Mutating a minibinder against a DUF4829 domain-containing protein

This site on a DUF4829 domain-containing protein mixes leucines and aromatic rings with glutamates, arginines and lysines across helices, strands and a loop. A binder has to cover the nonpolar groups while leaving the charged ones with water or a partner. The effects described here, structures and outcomes alike, are model predictions that no experiment has tested.

Target: MKRIALMFFLIFVLMGCSNHEEIPNENKRLKEESESSLKKMNEENREQALRESLNLTFKLLSAMGDKDYDFIESNSSTSVKVSREQNMIIVNNGENFYEVALQSKMELGDLEFRGYELKDAKHLKLMMAVMFNQDIKGSEGHAALYFDYIRSDDDRWLLDGFLTN

Starting binder, 66 residues: SIDLKALLDENGEVSEKGKEKIRSMSFDEKVELVKQVFKSPYLTPKEKAKILEFIGINVDFSDLLQ

A model of the two together, with the target as the first chain:
Amino acid sequence: MKRIALMFFLIFVLMGCSNHEEIPNENKRLKEESESSLKKMNEENREQALRESLNLTFKLLSAMGDKDYDFIESNSSTSVKVSREQNMIIVNNGENFYEVALQSKMELGDLEFRGYELKDAKHLKLMMAVMFNQDIKGSEGHAALYFDYIRSDDDRWLLDGFLTN
Amino acid sequence: SIDLKALLDENGEVSEKGKEKIRSMSFDEKVELVKQVFKSPYLTPKEKAKILEFIGINVDFSDLLQ
Repeated sequence: MKRIALMFFLIFVLMGCSNHEEIPNENKRLKEESESSLKKMNEENREQALRESLNLTFKLLSAMGDKDYDFIESNSSTSVKVSREQNMIIVNNGENFYEVALQSKMELGDLEFRGYELKDAKHLKLMMAVMFNQDIKGSEGHAALYFDYIRSDDDRWLLDGFLTN
Repeated sequence: SIDLKALLDENGEVSEKGKEKIRSMSFDEKVELVKQVFKSPYLTPKEKAKILEFIGINVDFSDLLQ
């Protein structure tokens, strides 16, 4: 008698703890908390990628202006090589092959940040524009600078492509 | 559009009010802030560098391309 009553009490208590009216609200709340946490983590990762890629972009532009080929190579993926003889960046990723002249020395005032696309945790695209201060025949020139970056296994961004318009 | 001068104090540094405003920005707002800082015809290069530095983009105008 007492063992049977205790067994029913334990079963009843376990079953009684599962209030179905609370389960739907609890599942919604847990889902919303999980999605909010993932959103916060994604924003922190995106901000870090923005900071790191822009910092690297400025360092690469400085290195191009100073012809610091070793810096460019050490911060590039296997898709990117530097030709010292031609003063060019060579991009070869198996789908595309092209050569791009190293950019001349610039100042912060010559640049605009135009575009940023973090495609996933390992790939981003960044676009700058170089503003030419022209008084030649009323013409103003803009050059678009496209930077493709890949995240390395040692957790830093590497130049994976560079193109000018 | 963002009032970039309102983020700075009289010395061209990011004010405490400016810091609070930037810290409250979402990622998309920070990307737009960076775009607007670069475009601004009203900020000096040093002022631009100070706002960028506060958000963790380490640019010194005297050393930008070093």

At the start, binder helix 2 sets F27 against target R46, E47, L50 and Y116, and F38 against a patch around target F58 and F113. The binder's C-terminal loop runs past target N55, F58 and L108. All mutations are in the binder.

Trial 1. Introduced into the starting design, F38L, A49R, G56K and V59I produce a large loss in predicted binding. Binder F38 and V59 had both touched target F58 and L108, A49 had grazed target L108, and the G56 backbone had hydrogen-bonded to target N55. The variant cannot be placed reliably, so the cause stays open.

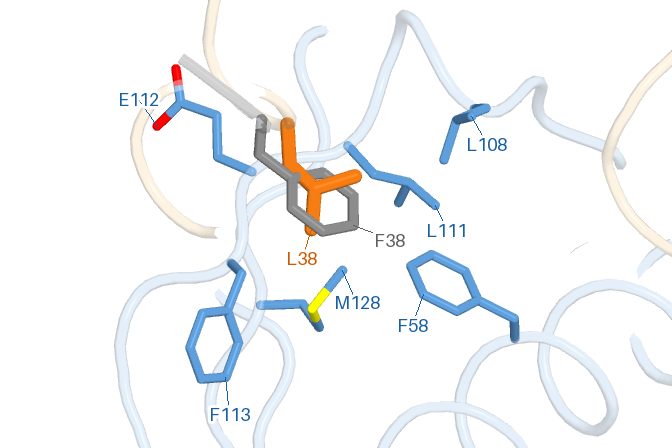
F38L, with the old side chain gray, the new one orange, and target residues including F58, F113 and M128 blue. The close-ups each come from a single predicted structure, whose polar contacts are dashed; the text counts only contacts that most of the models share.

Trial 2. Predicted binding with F38M, N58K and Q66N improves. The flexible, nonpolar M38 keeps target F58, L111, E112, F113 and M128 but releases L108. Binder K58 retains the backbone hydrogen bond to target N55, N66 has no lasting contact, and L64 gains target M106. No single mutation can be credited, and all three carry forward.

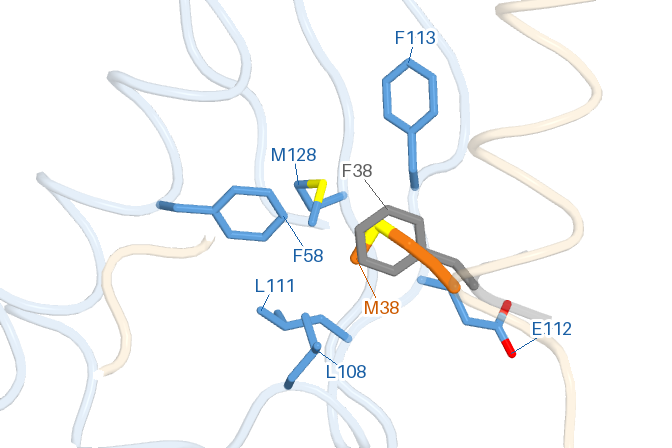
F38M among target F58, L108, L111, E112, F113 and M128.

Trial 3. Computed for V34E and L64V: much weaker binding. Binder V34 had rested on target F113, and L64 on target M106, E107 and L108. No dependable pose emerges, but burying a carboxylate and shortening the leucine could both be costly.

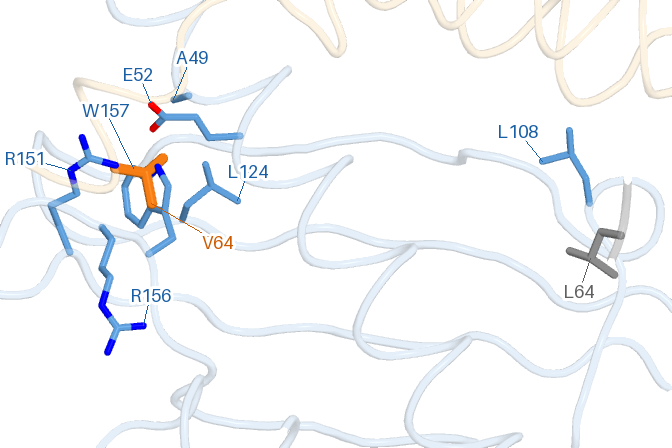
L64V overlaid on the earlier pose, with target residues including L108, L124 and W157.

Trial 4. D28E, K35D, I57S and F61S are expected to weaken the complex greatly. Binder D28 had paired with target R46, K35 had lain on target F113, and I57 and F61 had both covered target F58. The new placement is uncertain; the small, polar serines plausibly leave nonpolar surface bare.

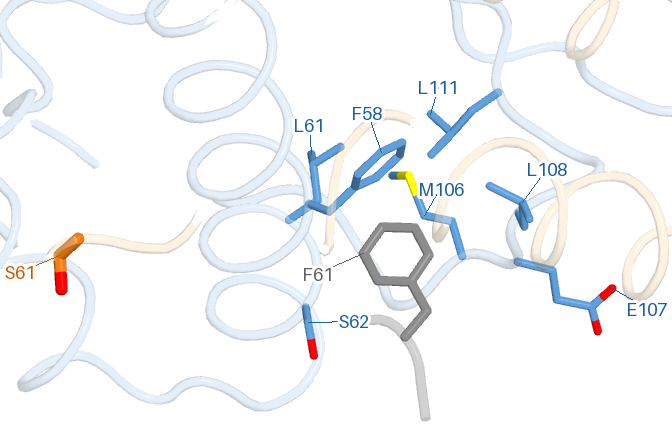
F61S overlaid on the earlier pose, with target F58, S62 and L108.

Trial 5. F27H, K35Y, G56E and L64N likely make a far poorer binder than the best design so far. Binder F27 near target L50 and L64 near target L108 both become more polar, which may undermine two separate patches. Without a trustworthy pose, this cannot be separated from the changes facing target F113 and N55.

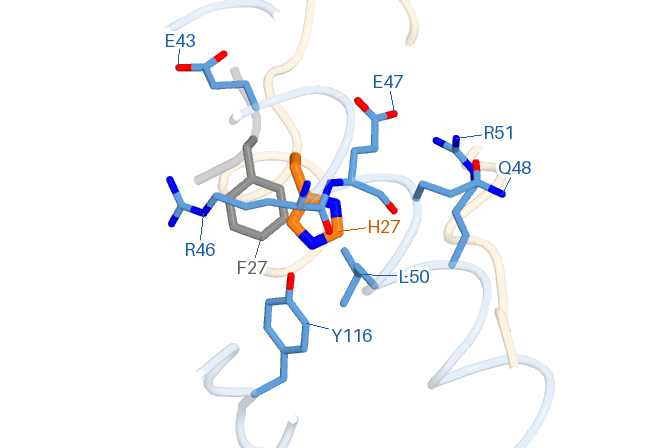
F27H overlaid on the earlier pose, with target R46, E47, L50 and Y116.

Trial 6. Introduced into the best design so far, K30S, M38F and F61I produce a large predicted loss in binding. Binder S30 gives up the salt bridge to target E47, and nearby F27 loses target L50. Binder F38 regains target L108, while I61 trades target S62 for L108. The missing charge pair is a reasonable suspect, though it is not tested alone.

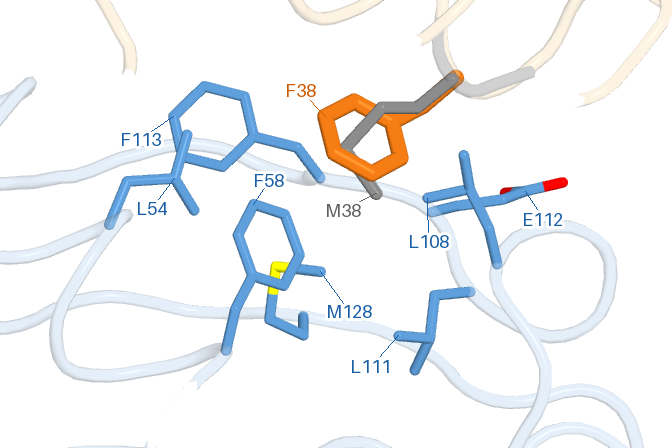
M38F beside target L54, F58, L108 and F113.

Trial 7. Modelled binding with E53N and I55A improves. Binder E53 had no stable contact, I55 only brushed target R51, and neither replacement holds the target. However, the G56 backbone switches from target N55 to R51, I57 leaves target L54 for E47 and L50, and M38 loses target L111. The benefit may be indirect, with helix 3 letting the following loop settle differently. Both mutations are kept.

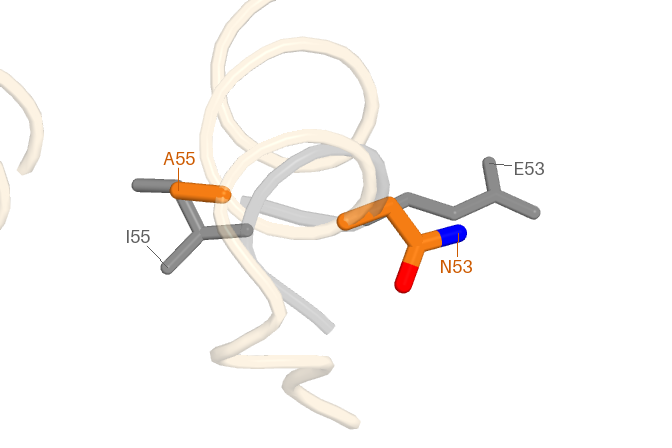
I55A and E53N, with the old binder overlaid on the new pose and no target residue close enough to draw.

Trial 8. Computed for F27W, K35R and K39A: weaker binding. Binder W27 keeps its neighbours and adds a hydrogen bond to target Y116. However, R35 lacks the lysine's bond to the target R114 backbone, A39 drops a marginal contact with target E112, and binder V59 leaves target F58. The added bond apparently does not cover the losses.

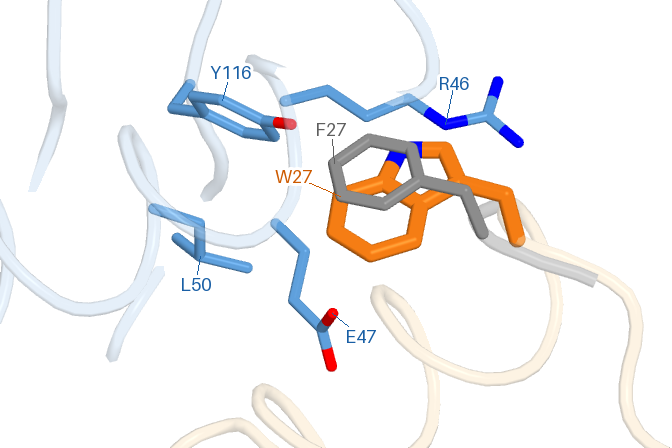
F27W against target R46, E47, L50 and Y116.

Trial 9. L64W, L65A and N66Y are expected to weaken the complex sharply. Binder W64 reaches more of the target, including L61 and L111, and bonds to the target F58 backbone, but loses the backbone pairing with target L108. A65 leaves target L108, and Y66 loses the hydrogen bond to target E107. The bulky ring may fit at the expense of the rest of the tail.

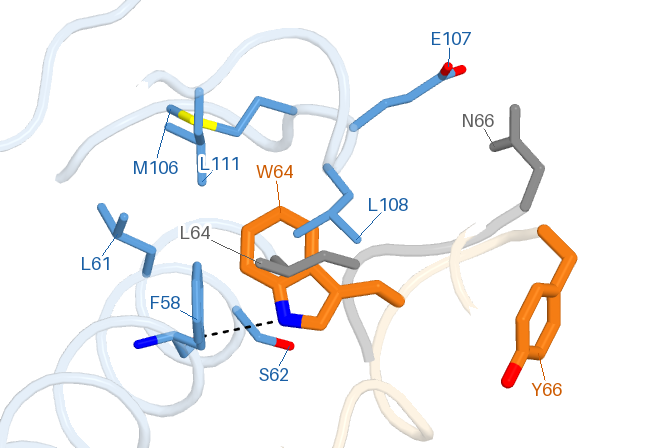
L64W and N66Y with target F58, S62, E107 and L108.

Trial 10. I57H and D60V likely give a much poorer binder than the best design so far. Binder I57 had nestled against target E47, L50 and R51, and the D60 backbone had bonded to target N55. A polar imidazole may suit that niche badly, but there is no reliable pose to check.

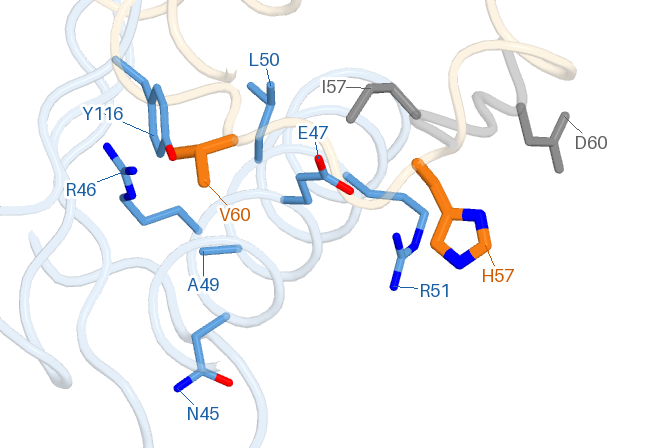
I57H and D60V overlaid on the earlier pose, with target E47, L50 and R51.

Trial 11. Introduced together, F27V, M38G, V59L and L64Y produce a large loss in computed binding. V27 no longer reaches target L50 or Y116, and G38, lacking a side chain, abandons target F58, F113 and M128. Binder L59 and Y64 find new contacts, but the backbone pairing with target L108 goes. Thinner packing along helix 2 probably contributes.

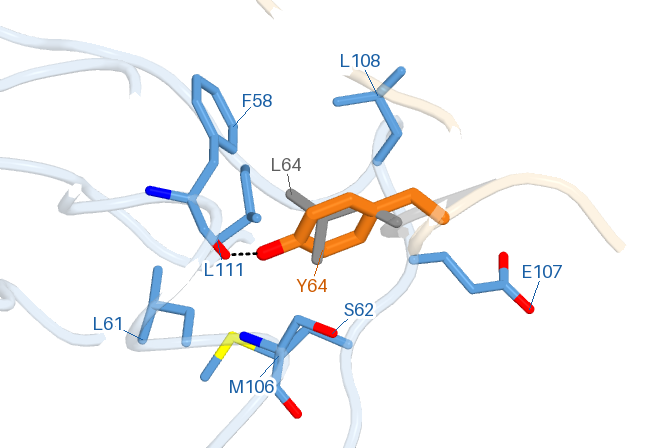
L64Y near target F58, S62, L108 and L111.

Trial 12. Predicted binding with K35Q and L64F worsens. Q35 still touches target F113 and bonds to the target R114 backbone. Binder F64 loses the backbone pairing with target L108, while L65 and N66 release target L108 and E107. This again suggests that a ring at position 64 displaces the tail.

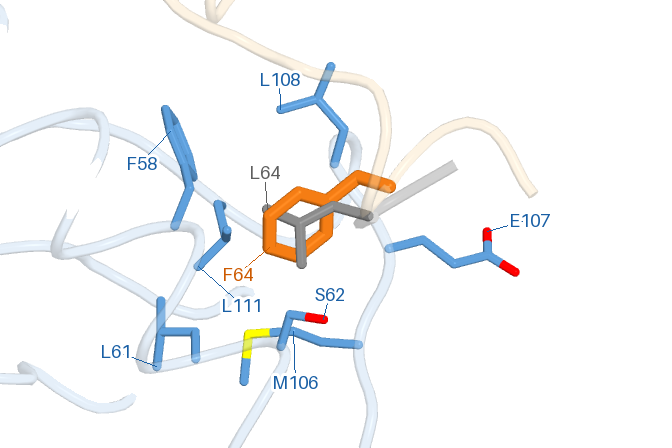
L64F near target F58, M106, E107 and L108.

Trial 13. Computed for L4P, S24W, K46S and F61W: tighter binding. The first three positions make no persistent target contact before or after. W61 offers a broader ring to the same target F58 and L108, and binder D60 gains a salt bridge to target K59, although M38 loses target F113. Better seating of the loop is plausible, but the other mutations may matter too. All four carry forward.

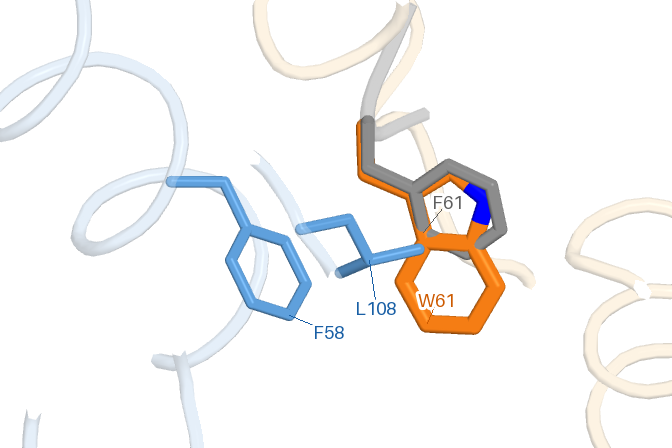
F61W against target F58 and L108.

Trial 14. F27I, L43V, K58V and W61F are expected to weaken the complex. I27 exchanges target Y116 for E43, and V58 loses the backbone bond to target N55. Binder F61 keeps the tryptophan's partners, and V43 stays off the interface. Binder K35 also loses its bond to target R114, so several small disruptions may add up.

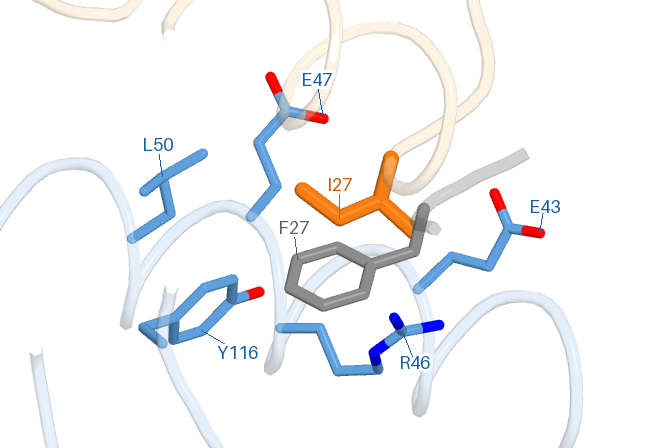
F27I with target E43, R46, E47, L50 and Y116.

Trial 15. F27Y, D60E, L64F and N66L likely yield a far poorer binder than the best design so far. E60 preserves the salt bridge to target K59, but Y27 loses target L50 and Y116, perhaps because its hydroxyl fits poorly. F64 again forfeits the backbone pairing with target L108, and L66 has no side-chain amide to offer target E107.

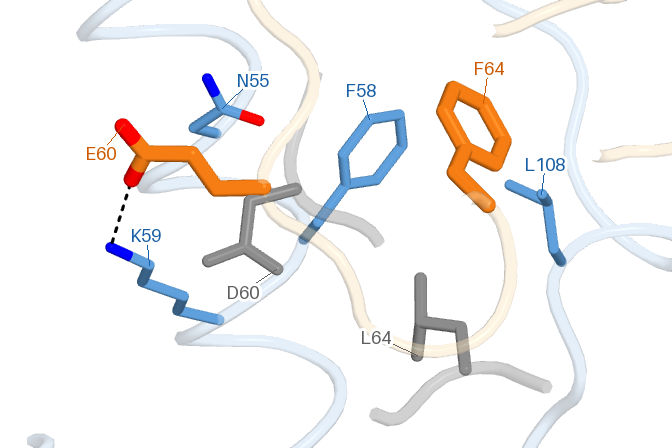
L64F and D60E with target N55, F58, K59 and L108, the old binder overlaid on the new pose.

Trial 16. Introduced into the best design so far, I57V, K58R and W61M produce a large loss in predicted binding. The shorter V57 touches target L54 in place of E47, L50 and R51. R58 loses the backbone bond to target N55, and M61 leaves target F58 and L108. The loop seems to loosen along this whole stretch.

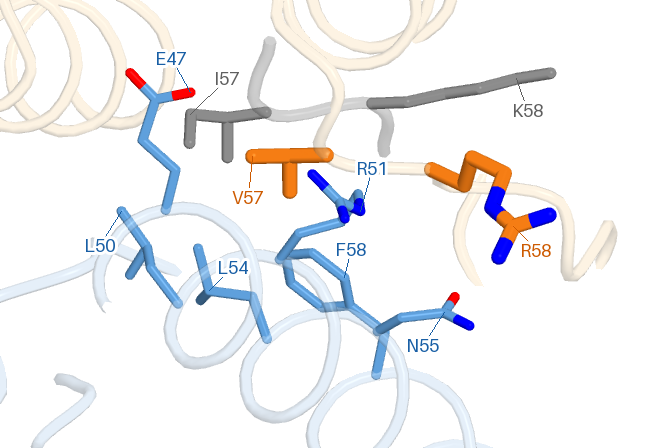
I57V and K58R with target E47, L50, R51, L54, N55 and F58.

The best design overall comes from trial 13 and carries L4P, S24W, F38M, K46S, E53N, I55A, N58K, F61W and Q66N. Its interface is modelled with confidence, and it is predicted to bind far better than the start.

Final binder: SIDPKALLDENGEVSEKGKEKIRWMSFDEKVELVKQVMKSPYLTPSEKAKILNFAGIKVDWSDLLN

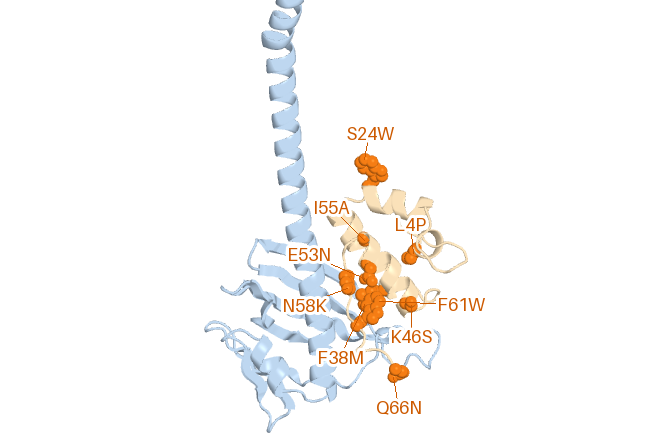
The final complex, with the target pale blue, the binder pale orange and side chains that differ from the start as orange spheres.

The predictions favor a binder that grips with both helix 2 and the C-terminal loop, though grouped mutations make each preference an inference. On the helix, they favor phenylalanine at 27 against target L50 and Y116, lysine at 30 paired with target E47, and valines at 31 and 34 on target F113. Lysine at 35 reaches the target R114 backbone, and methionine at 38 meets target F58.

In the loop, they favor isoleucine at 57 by target L50, backbone hydrogen bonds to target R51 and N55, and an acid at 60 near target K59. Binder V59, W61, L64 and L65 cover the patch formed by target F58 and L108, and N66 bonds to target E107. They disfavor small or polar replacements at the nonpolar anchors, and aromatic rings at 64, which consistently accompany loss of the backbone pairing with target L108 even when they add other contacts.